Sequence changes in a nanobody designed against ThiS

The target is the thiamine biosynthesis protein ThiS from Pseudomonadota.

Target sequence: MSEFTLNNEPRPWRPDLSVATLLAEQGRAADAVATALNGAFLPRARRETTLIQPGDALTLIQPITGG

Starting nanobody, numbered sequentially along the chain: DVQLVESGGGLVQAGGSLRLSCAASGFTVRNAAMYWGRQAPGKGREWVSGIEPGDGILAYASSVKGRFTISRDNAKNTLYLQMNNLKPEDTALYYCVKDNPDITDPSLPLWDLGYWGQGTQVTVSS

Co-folded model of the target and the binder:
């Protein structure tokens, strides 16, 4: 299956889909979310160079400031 | 050269608290993406909490949100994890990770794109 998950929801996978491109397609500002990929924290600066692969699990997390 | 030294782990009863420290050298903690990860015996690694450079945007895994607090002290160049209301499932080796933006190899797992400390053991008894 050529799919990945976004917050546990299946999505169609396609080649050359970066995390940064996915967030832009979702209408999300880069500083409005934190991200984890396959159980690892994905720093904002790596999103443009991180290509989603089939079977990847991407999690969007609401960031916290001030606790 | 980059060094990360974790401390503050130990044995604690369920419901207790610990504060982990990650003393950093070779870089300025405010300028780096950093996070805490953990690994329980026989389990895979999982992220716990992360902090972005600059304004300090904070993120928490759902399993620890509301119980753990990540922070940093820029004057001491140290990253902290305050852990409250600890549960036996929090038992793990906890390690501090600094992202290394010079590593760009797309074949490497995300966990391998950073510098790691040796870890500090947290054991929560029931």
């Amino acid at each position: 299956m050529s799919e990945f998950t976004l917050n546990n929801e299946p999505r169609p996978w396609r080649p050359d889909l970066s995390v940064a491109t996915l967030l832009a397609e979702q209408g999300r500002a880069a500083d409005a979310v934190a991200t984890a990929l396959n159980g690892a924290f994905l720093p904002r600066a790596r999103r443009e160079t991180t290509l989603i692969q089939p079977g990847d699990a991407l999690t969007l997390i609401q960031p916290i400031t001030g606790g | 050269d980059v060094q990360l030294v974790e401390s503050g782990g130990g044995l604690v009863q369920a419901g207790g608290s610990l504060r982990l420290s990650c003393a950093a050298s070779g870089f300025t903690v405010r300028n780096a993406a950093m996070y805490w990860g953990r690994q329980a015996p026989g389990k895979g690694r999982e992220w716990v909490s992360g902090i972005e450079p600059g304004d300090g945007i904070l993120a928490y895994a759902s399993s620890v949100k509301g119980r753990f607090t990540i922070s940093r002290d820029n004057a001491k160049n140290t990253l902290y994890l305050q852990m409250n209301n600890l549960k036996p499932e929090d038992t793990a080796l906890y390690y501090c990770v600094k992202d290394n933006p010079d590593i760009t190899d797309p074949s490497l797992p995300l966990w391998d794109l950073g510098y790691w400390g040796q870890g500090t053991q947290v054991t929560v008894s029931s």

All structures and binding changes here are computational predictions, not experimental observations.

1. G50->L + L58->D + L110->G + L113->W is predicted to bind more weakly than the starting nanobody. In CDR3, L110 rests against target A40 and L42, while glycine only grazes A40. In CDR2, D58 loses leucine's packing and backbone hydrogen bond with target I64. The larger L50 and W113 add contacts, but framework W47 comes away from target A40 and F41. The lost hydrophobic packing may outweigh the additions.

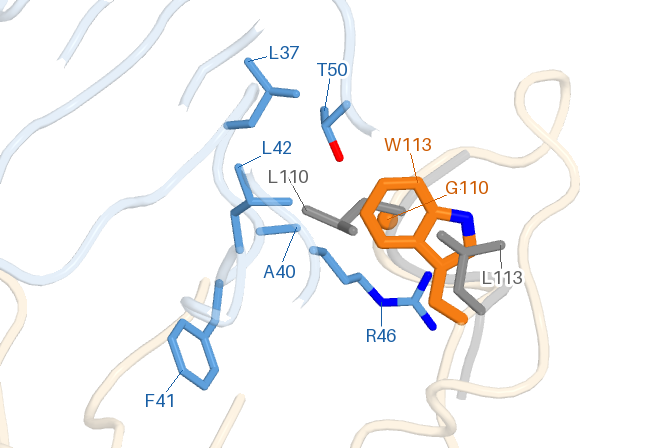
L113->W and L110->G near target A40, L42 and R46, with old side chains gray, new ones orange and target residues blue. Only one of the repeated predictions is pictured each time, with dashes for its possible hydrogen bonds; the text follows the consensus of the predictions, so the two can differ.

2. G56->Y + I57->V leaves predicted affinity about the same, so the starting sequence remains the working design. Both swaps are in CDR2. Y56 reaches the target's C-terminal G66 and G67 and forms a backbone hydrogen bond with G66, where glycine had no consistent contact. The shorter V57 keeps target P63 but lets go of target D31. These changes may cancel, or both may matter little.

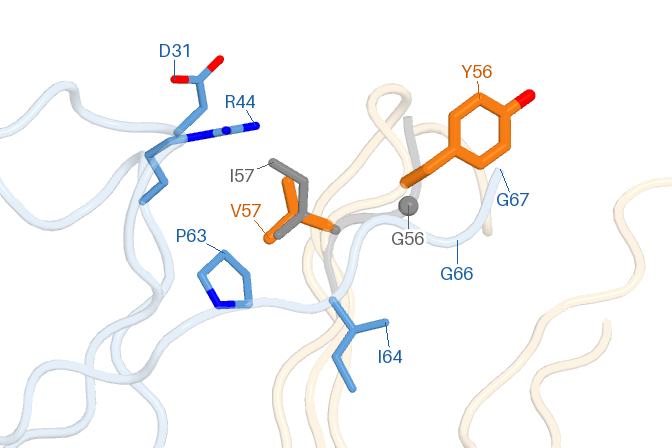
I57->V and G56->Y with target D31, P63, G66 and G67.

3. N100->Y + L110->I is predicted to be harmless, with no gain to carry forward. CDR3 residue 100 hydrogen-bonds to target R46 through its backbone, which tyrosine can do as well as asparagine. I110 preserves leucine's hydrophobic contacts with target A40 and L42 and adds L37. Binder T104 also meets target T49, but the extra contacts bring no evident benefit.

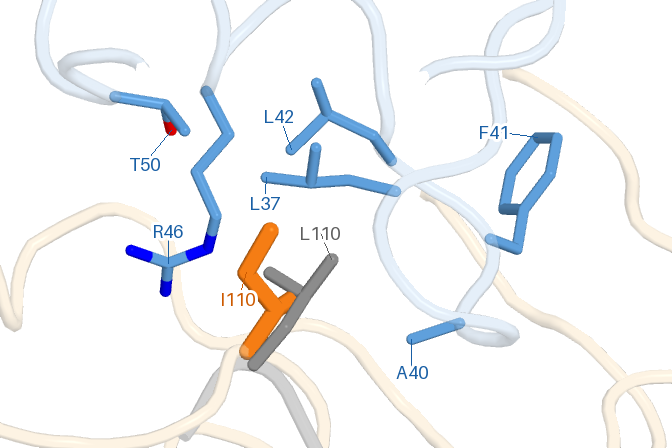
L110->I beside target L37, A40 and L42.

4. With I57->F + L113->D, predicted affinity falls. F57 keeps target D31 and P63 and extends to A32 and T65. In CDR3, D113 still lies against target R46 but trades leucine's backbone hydrogen bond for a salt bridge. That looks attractive, yet a charged group must shed water to pair up, and binder D99 already pairs with this arginine. That cost or the bulk of F57 could be responsible.

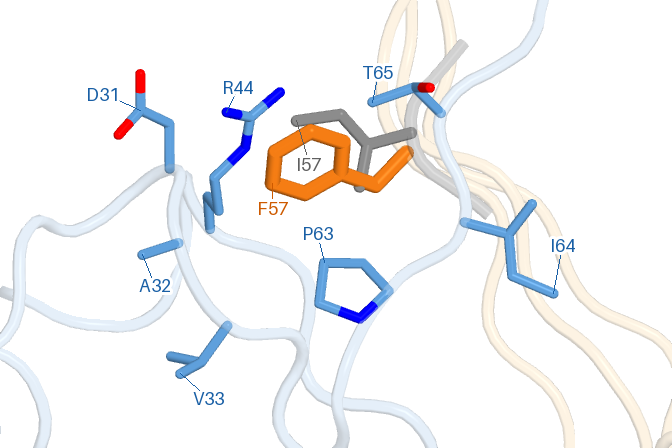
I57->F among target D31, A32, P63 and T65.

5. A33->L + E52->Y + I57->V + L58->V scores below the working design. CDR1 residue 33 now touches target F41 as well as P43, V57 trades target D31 for T65, and V58 retains leucine's contacts with target I64. In CDR2, Y52 adds target A34 but loses the hydrogen bond from E52 to the backbone of target R44. That loss, or crowding around F41, may explain the drop, which comes despite a new salt bridge between binder D55 and target R44.

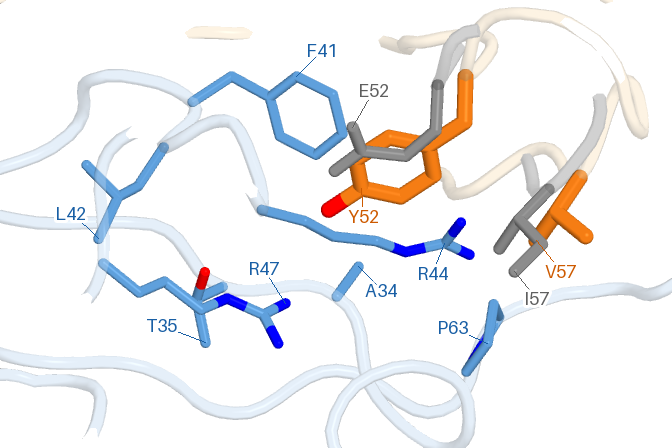
E52->Y and I57->V with target A34, F41, R44 and P63.

6. Y35->S + P53->N + D99->P + L113->V is predicted to be very harmful. The model cannot place this mutant reliably, so only the old contacts offer clues. Serine removes the CDR1 ring that lies against target F41. Proline removes the charge that pairs CDR3 residue D99 with target R46 and also constrains the backbone. L113 is another R46 partner, whereas P53 has no regular contact. Several supports are disturbed together, so no single swap can be blamed.

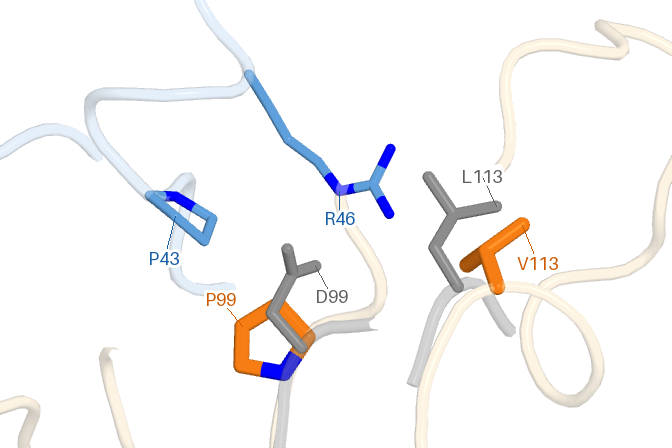
D99->P and L113->V laid onto the earlier design's pose, beside target P43 and R46.

7. D99->M + W111->S is predicted to destabilize the complex severely, and no dependable binding geometry emerges. Neutral methionine cannot replace the salt bridge from D99 to target R46. Serine is far too small to cover the target's G39 and A40 loop as CDR3 residue W111 does. Either loss could unseat CDR3.

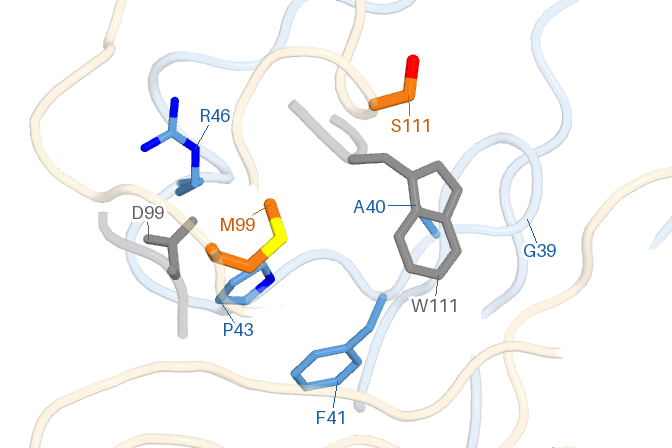
D99->M and W111->S with target G39, A40, P43 and R46.

8. The mutant M34->Q + Y35->F + I103->Q + L110->G is predicted to bind more weakly. Three swaps leave the contacts much as they are: Q34 skims target F41 as methionine does, F35 still rests on it, and Q103 keeps the CDR3 backbone hydrogen bond to target R46. G110 again loses target L42 and most of its contact with A40. This makes it the leading suspect, although the other swaps could affect the nanobody's own packing.

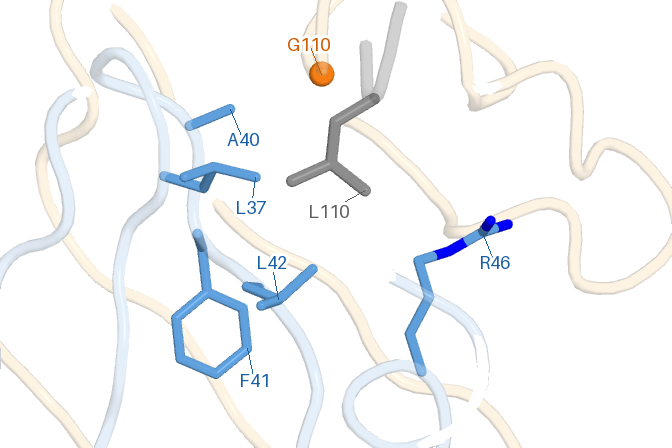
L110->G next to target A40 and L42.

9. For M34->W + I57->V + L58->K + L110->I, predicted affinity rises, and this mutant becomes the working design. I110 covers target L37 along with A40 and L42, and binder D55 gains a salt bridge to target R44. V57 keeps only target P63, K58 keeps the backbone bond to target I64 without leucine's packing, and W34 makes no lasting target contact. V57 and I110 each appeared in a neutral mutant, so W34, K58 or the combination may be what helps, perhaps by shifting the loops.

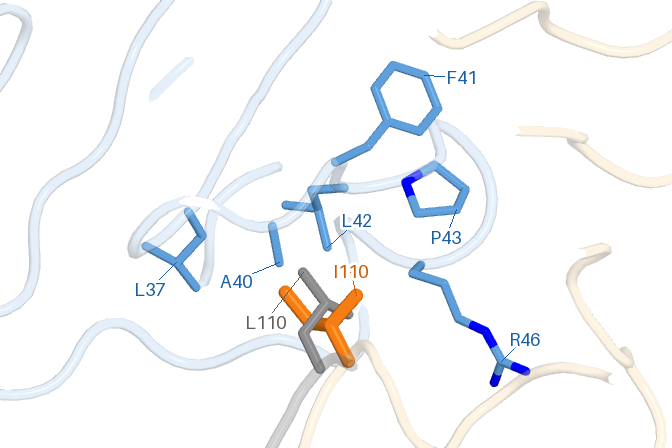
L110->I against target L37, A40 and L42.

10. D99->E + N100->S scores far below the new working design. E99 still touches target P43 and R46 and forms the salt bridge, and S100 keeps the backbone hydrogen bond to R46. The contacts therefore do not explain the result. Glutamate's extra methylene might strain the arrangement around the arginine, or N100 might help shape CDR3.

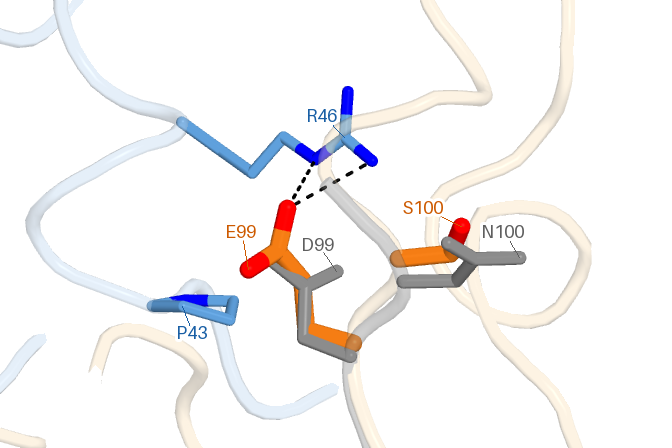
D99->E and N100->S near target P43 and R46.

11. W111->Y + L113->A is predicted to be harmful. Y111 still meets target A40, though with a smaller ring than tryptophan's. The clearer change is at 113, where alanine loses the backbone hydrogen bond to target R46 and hardly reaches that residue. Leucine probably supports the nonpolar stretch of the arginine side chain in a way that a methyl group cannot.

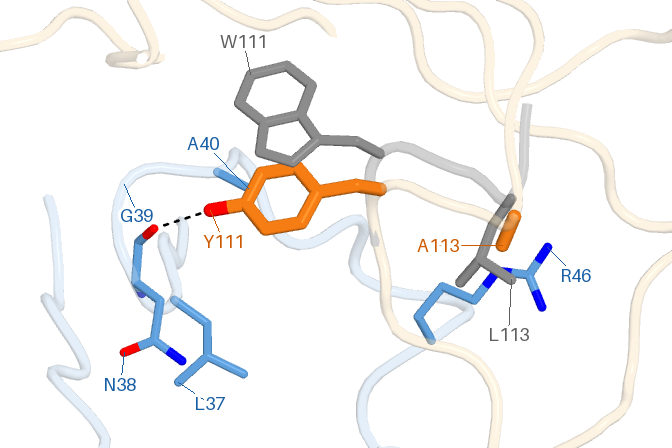
W111->Y and L113->A with target A40 and R46.

12. Predicted affinity falls sharply with A33->M + L113->M. M113 preserves both the packing and the backbone bond with target R46, while M33 reaches target F41 in addition to P43. Binder A59 and K65 gain contacts, but framework W47 loses its packing against target G39 and A40. One reading is that a long side chain at 33 shifts the nanobody on this loop, although M113 cannot be cleared.

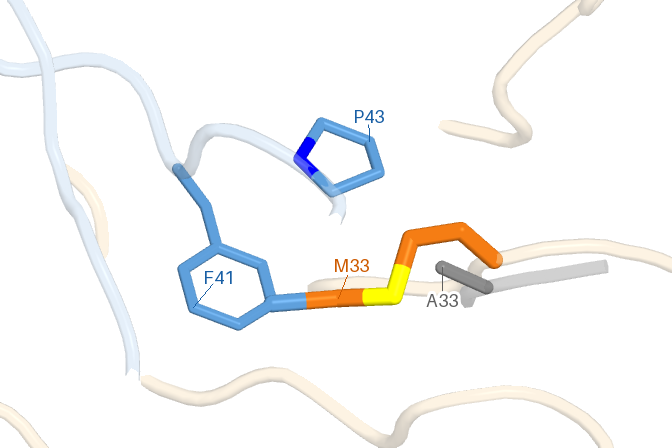
A33->M beside target F41 and P43.

13. G50->L + G56->T + A59->I + I110->L is predicted to bind much more weakly. L110 touches the same target residues as isoleucine, and T56 gives up only a faint contact with target I64. In CDR2, L50 presses on target F41 and I59 on target A34, I61 and P63, where the original small residues make only glancing contacts. Binder W47 again loses packing against target G39 and A40, suggesting that the added bulk props the surfaces apart.

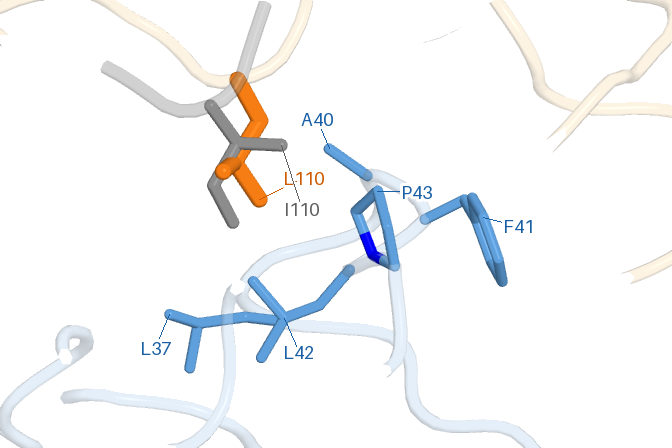
I110->L with target L37, A40 and L42.

14. A33->L + G56->S + P106->G + I110->R is predicted to destabilize the complex greatly, and the model finds no convincing way to dock it. Arginine puts a charge where I110 covers target L37, A40 and L42, a poor match for that nonpolar patch. L33 enlarges the residue facing target P43. G56 and P106 contribute little direct contact, but replacing them changes loop flexibility, so the cause remains uncertain.

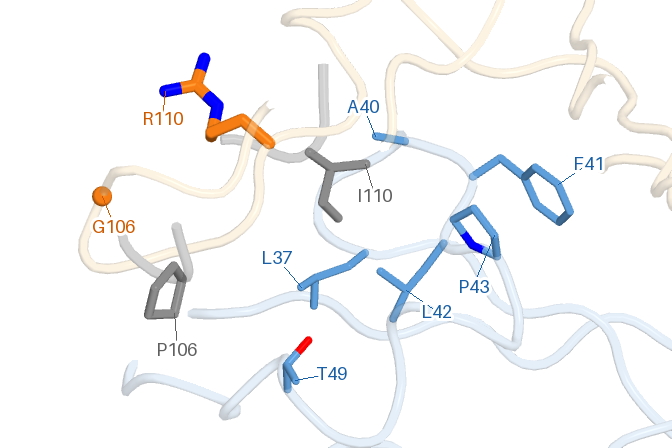
I110->R and P106->G with target L37, A40, L42 and T49.

15. Y35->M + L113->I scores below the working design. M35 still touches target F41, but without an aromatic ring. I113, which branches closer to the backbone than leucine, loses the hydrogen bond and most of the contact with target R46. Binder D99 also loses packing against target P43 and R46, and binder W47 loses its backbone bond to target G39. A few new contacts elsewhere apparently do not compensate.

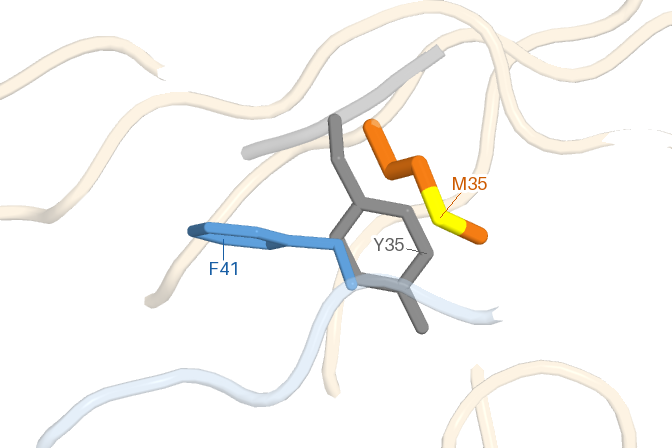
Y35->M next to target F41.

16. N31->D + G56->Y is predicted to bind more tightly, and both swaps enter the working design. Binder residue 31, in CDR1, has no persistent target contact before or after. Neither does Y56, which here lacks the bond to target G66 seen in mutant 2. The only gain is binder E52 packing against target F41. The contacts explain little, so an effect on loop shape or overall charge is possible but unproven.

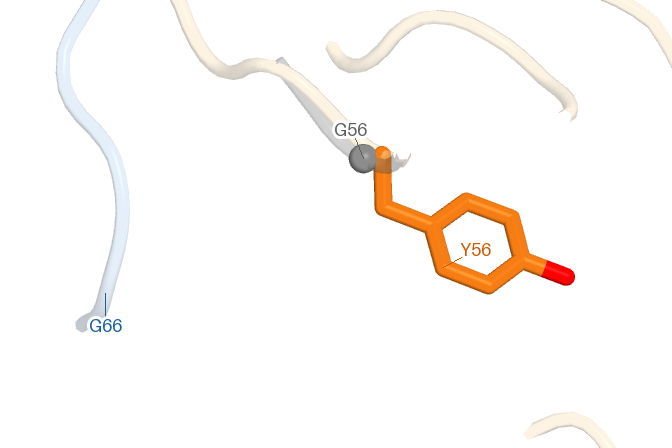
G56->Y with target G66.

17. G50->N + L113->P is predicted to be strongly harmful. Proline has no backbone NH and restricts the chain, and residue 113 loses all steady contact with target R46. N50 pushes a polar group against target F41. Binder W47 also loses packing against target G39, and binder I110 comes off target L37 and L42. A new salt bridge from binder E52 to target R44 seems small compensation for this wider loosening.

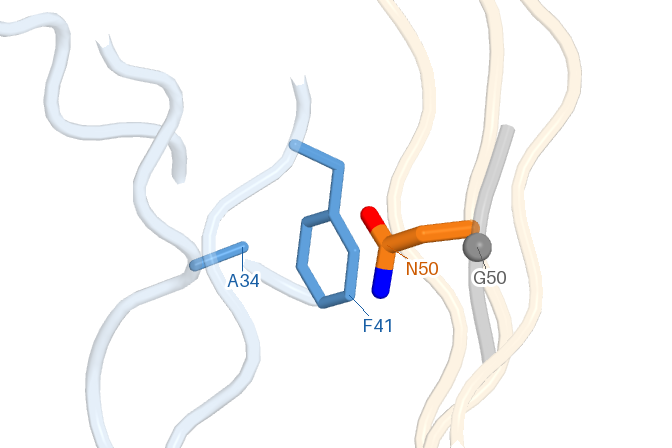
G50->N near target A34 and F41.

18. With V57->W + D99->E + N100->D + P106->T, predicted affinity drops steeply. W57 spreads from target P63 onto D31, V33, A34 and R44, while D100 and T106 keep the contacts of the residues they replace. E99 retains its salt bridge to target R46 but leaves P43, and binder L113 loses its backbone bond to R46. This second large loss with E99 suggests that side-chain length matters at 99, though residue 100 changes both times too.

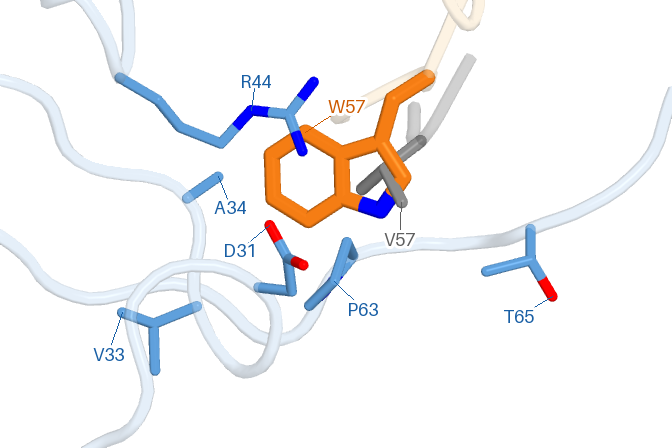
V57->W among target D31, V33, A34, R44 and P63.

19. D55->M + P101->V + I110->V + W111->R scores far below the working design, with no trustworthy model of the complex. M55 removes a CDR2 charge that sits unfavorably near target D31 but also pairs with target R44. V101 replaces a CDR3 proline that only brushes target R46. V110 shortens the side chain on the target's hydrophobic patch, and R111 puts a charge where tryptophan covers target A40. Those last two are plausible causes, but neither is isolated.

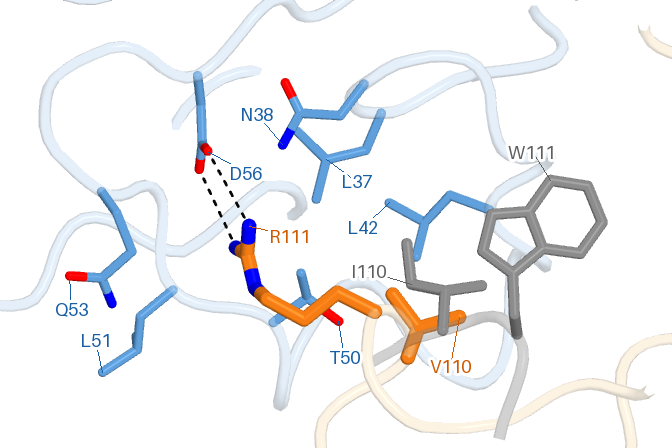
I110->V and W111->R with target L37, N38 and L42.

The best design overall is mutant 16, which carries N31->D + M34->W + G56->Y + I57->V + L58->K + L110->I. It is predicted to bind much more tightly than the start, with moderate confidence in the modelled interface.

Final sequence: DVQLVESGGGLVQAGGSLRLSCAASGFTVRDAAWYWGRQAPGKGREWVSGIEPGDYVKAYASSVKGRFTISRDNAKNTLYLQMNNLKPEDTALYYCVKDNPDITDPSLPIWDLGYWGQGTQVTVSS

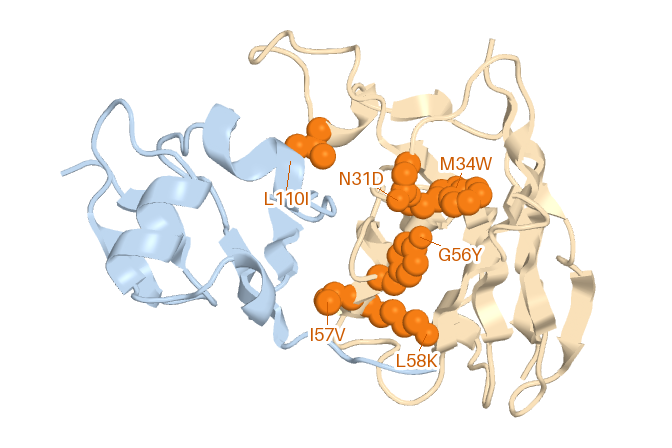
The whole final complex, with the target pale blue, the binder pale orange and side chains that differ from the start as orange spheres.

Every mutant combines swaps, so preferences at single positions are inferences. The predictions favor a binder that fits closely over the target's G39 to P43 loop. Framework W47 covers G39, A40 and F41 and bonds to the G39 backbone, aromatic Y35 meets F41, and W111 covers A40. Position 110 suits isoleucine or leucine against target L37, A40 and L42, while mutants with glycine or arginine there fare poorly.

Target R46 is the main polar anchor. The predictions favor aspartate at binder 99 for the salt bridge and leucine at 113 for packing, with backbone hydrogen bonds from 100, 103 and 113. Every mutant that replaces D99 or L113 scores lower, even when the swap is conservative. On the CDR2 side, the favored design has E52 and D55 at target R44, a modest V57 on target P63, and the backbone of 58 and the ring of Y60 at target I64.

The predictions argue against enlarging binder A33 or G50, and against stripping nonpolar surface from 110 and 111. Extra contacts from bulky side chains repeatedly fail to raise predicted affinity, while both improvements preserve the central contacts and include swaps that hardly touch the target.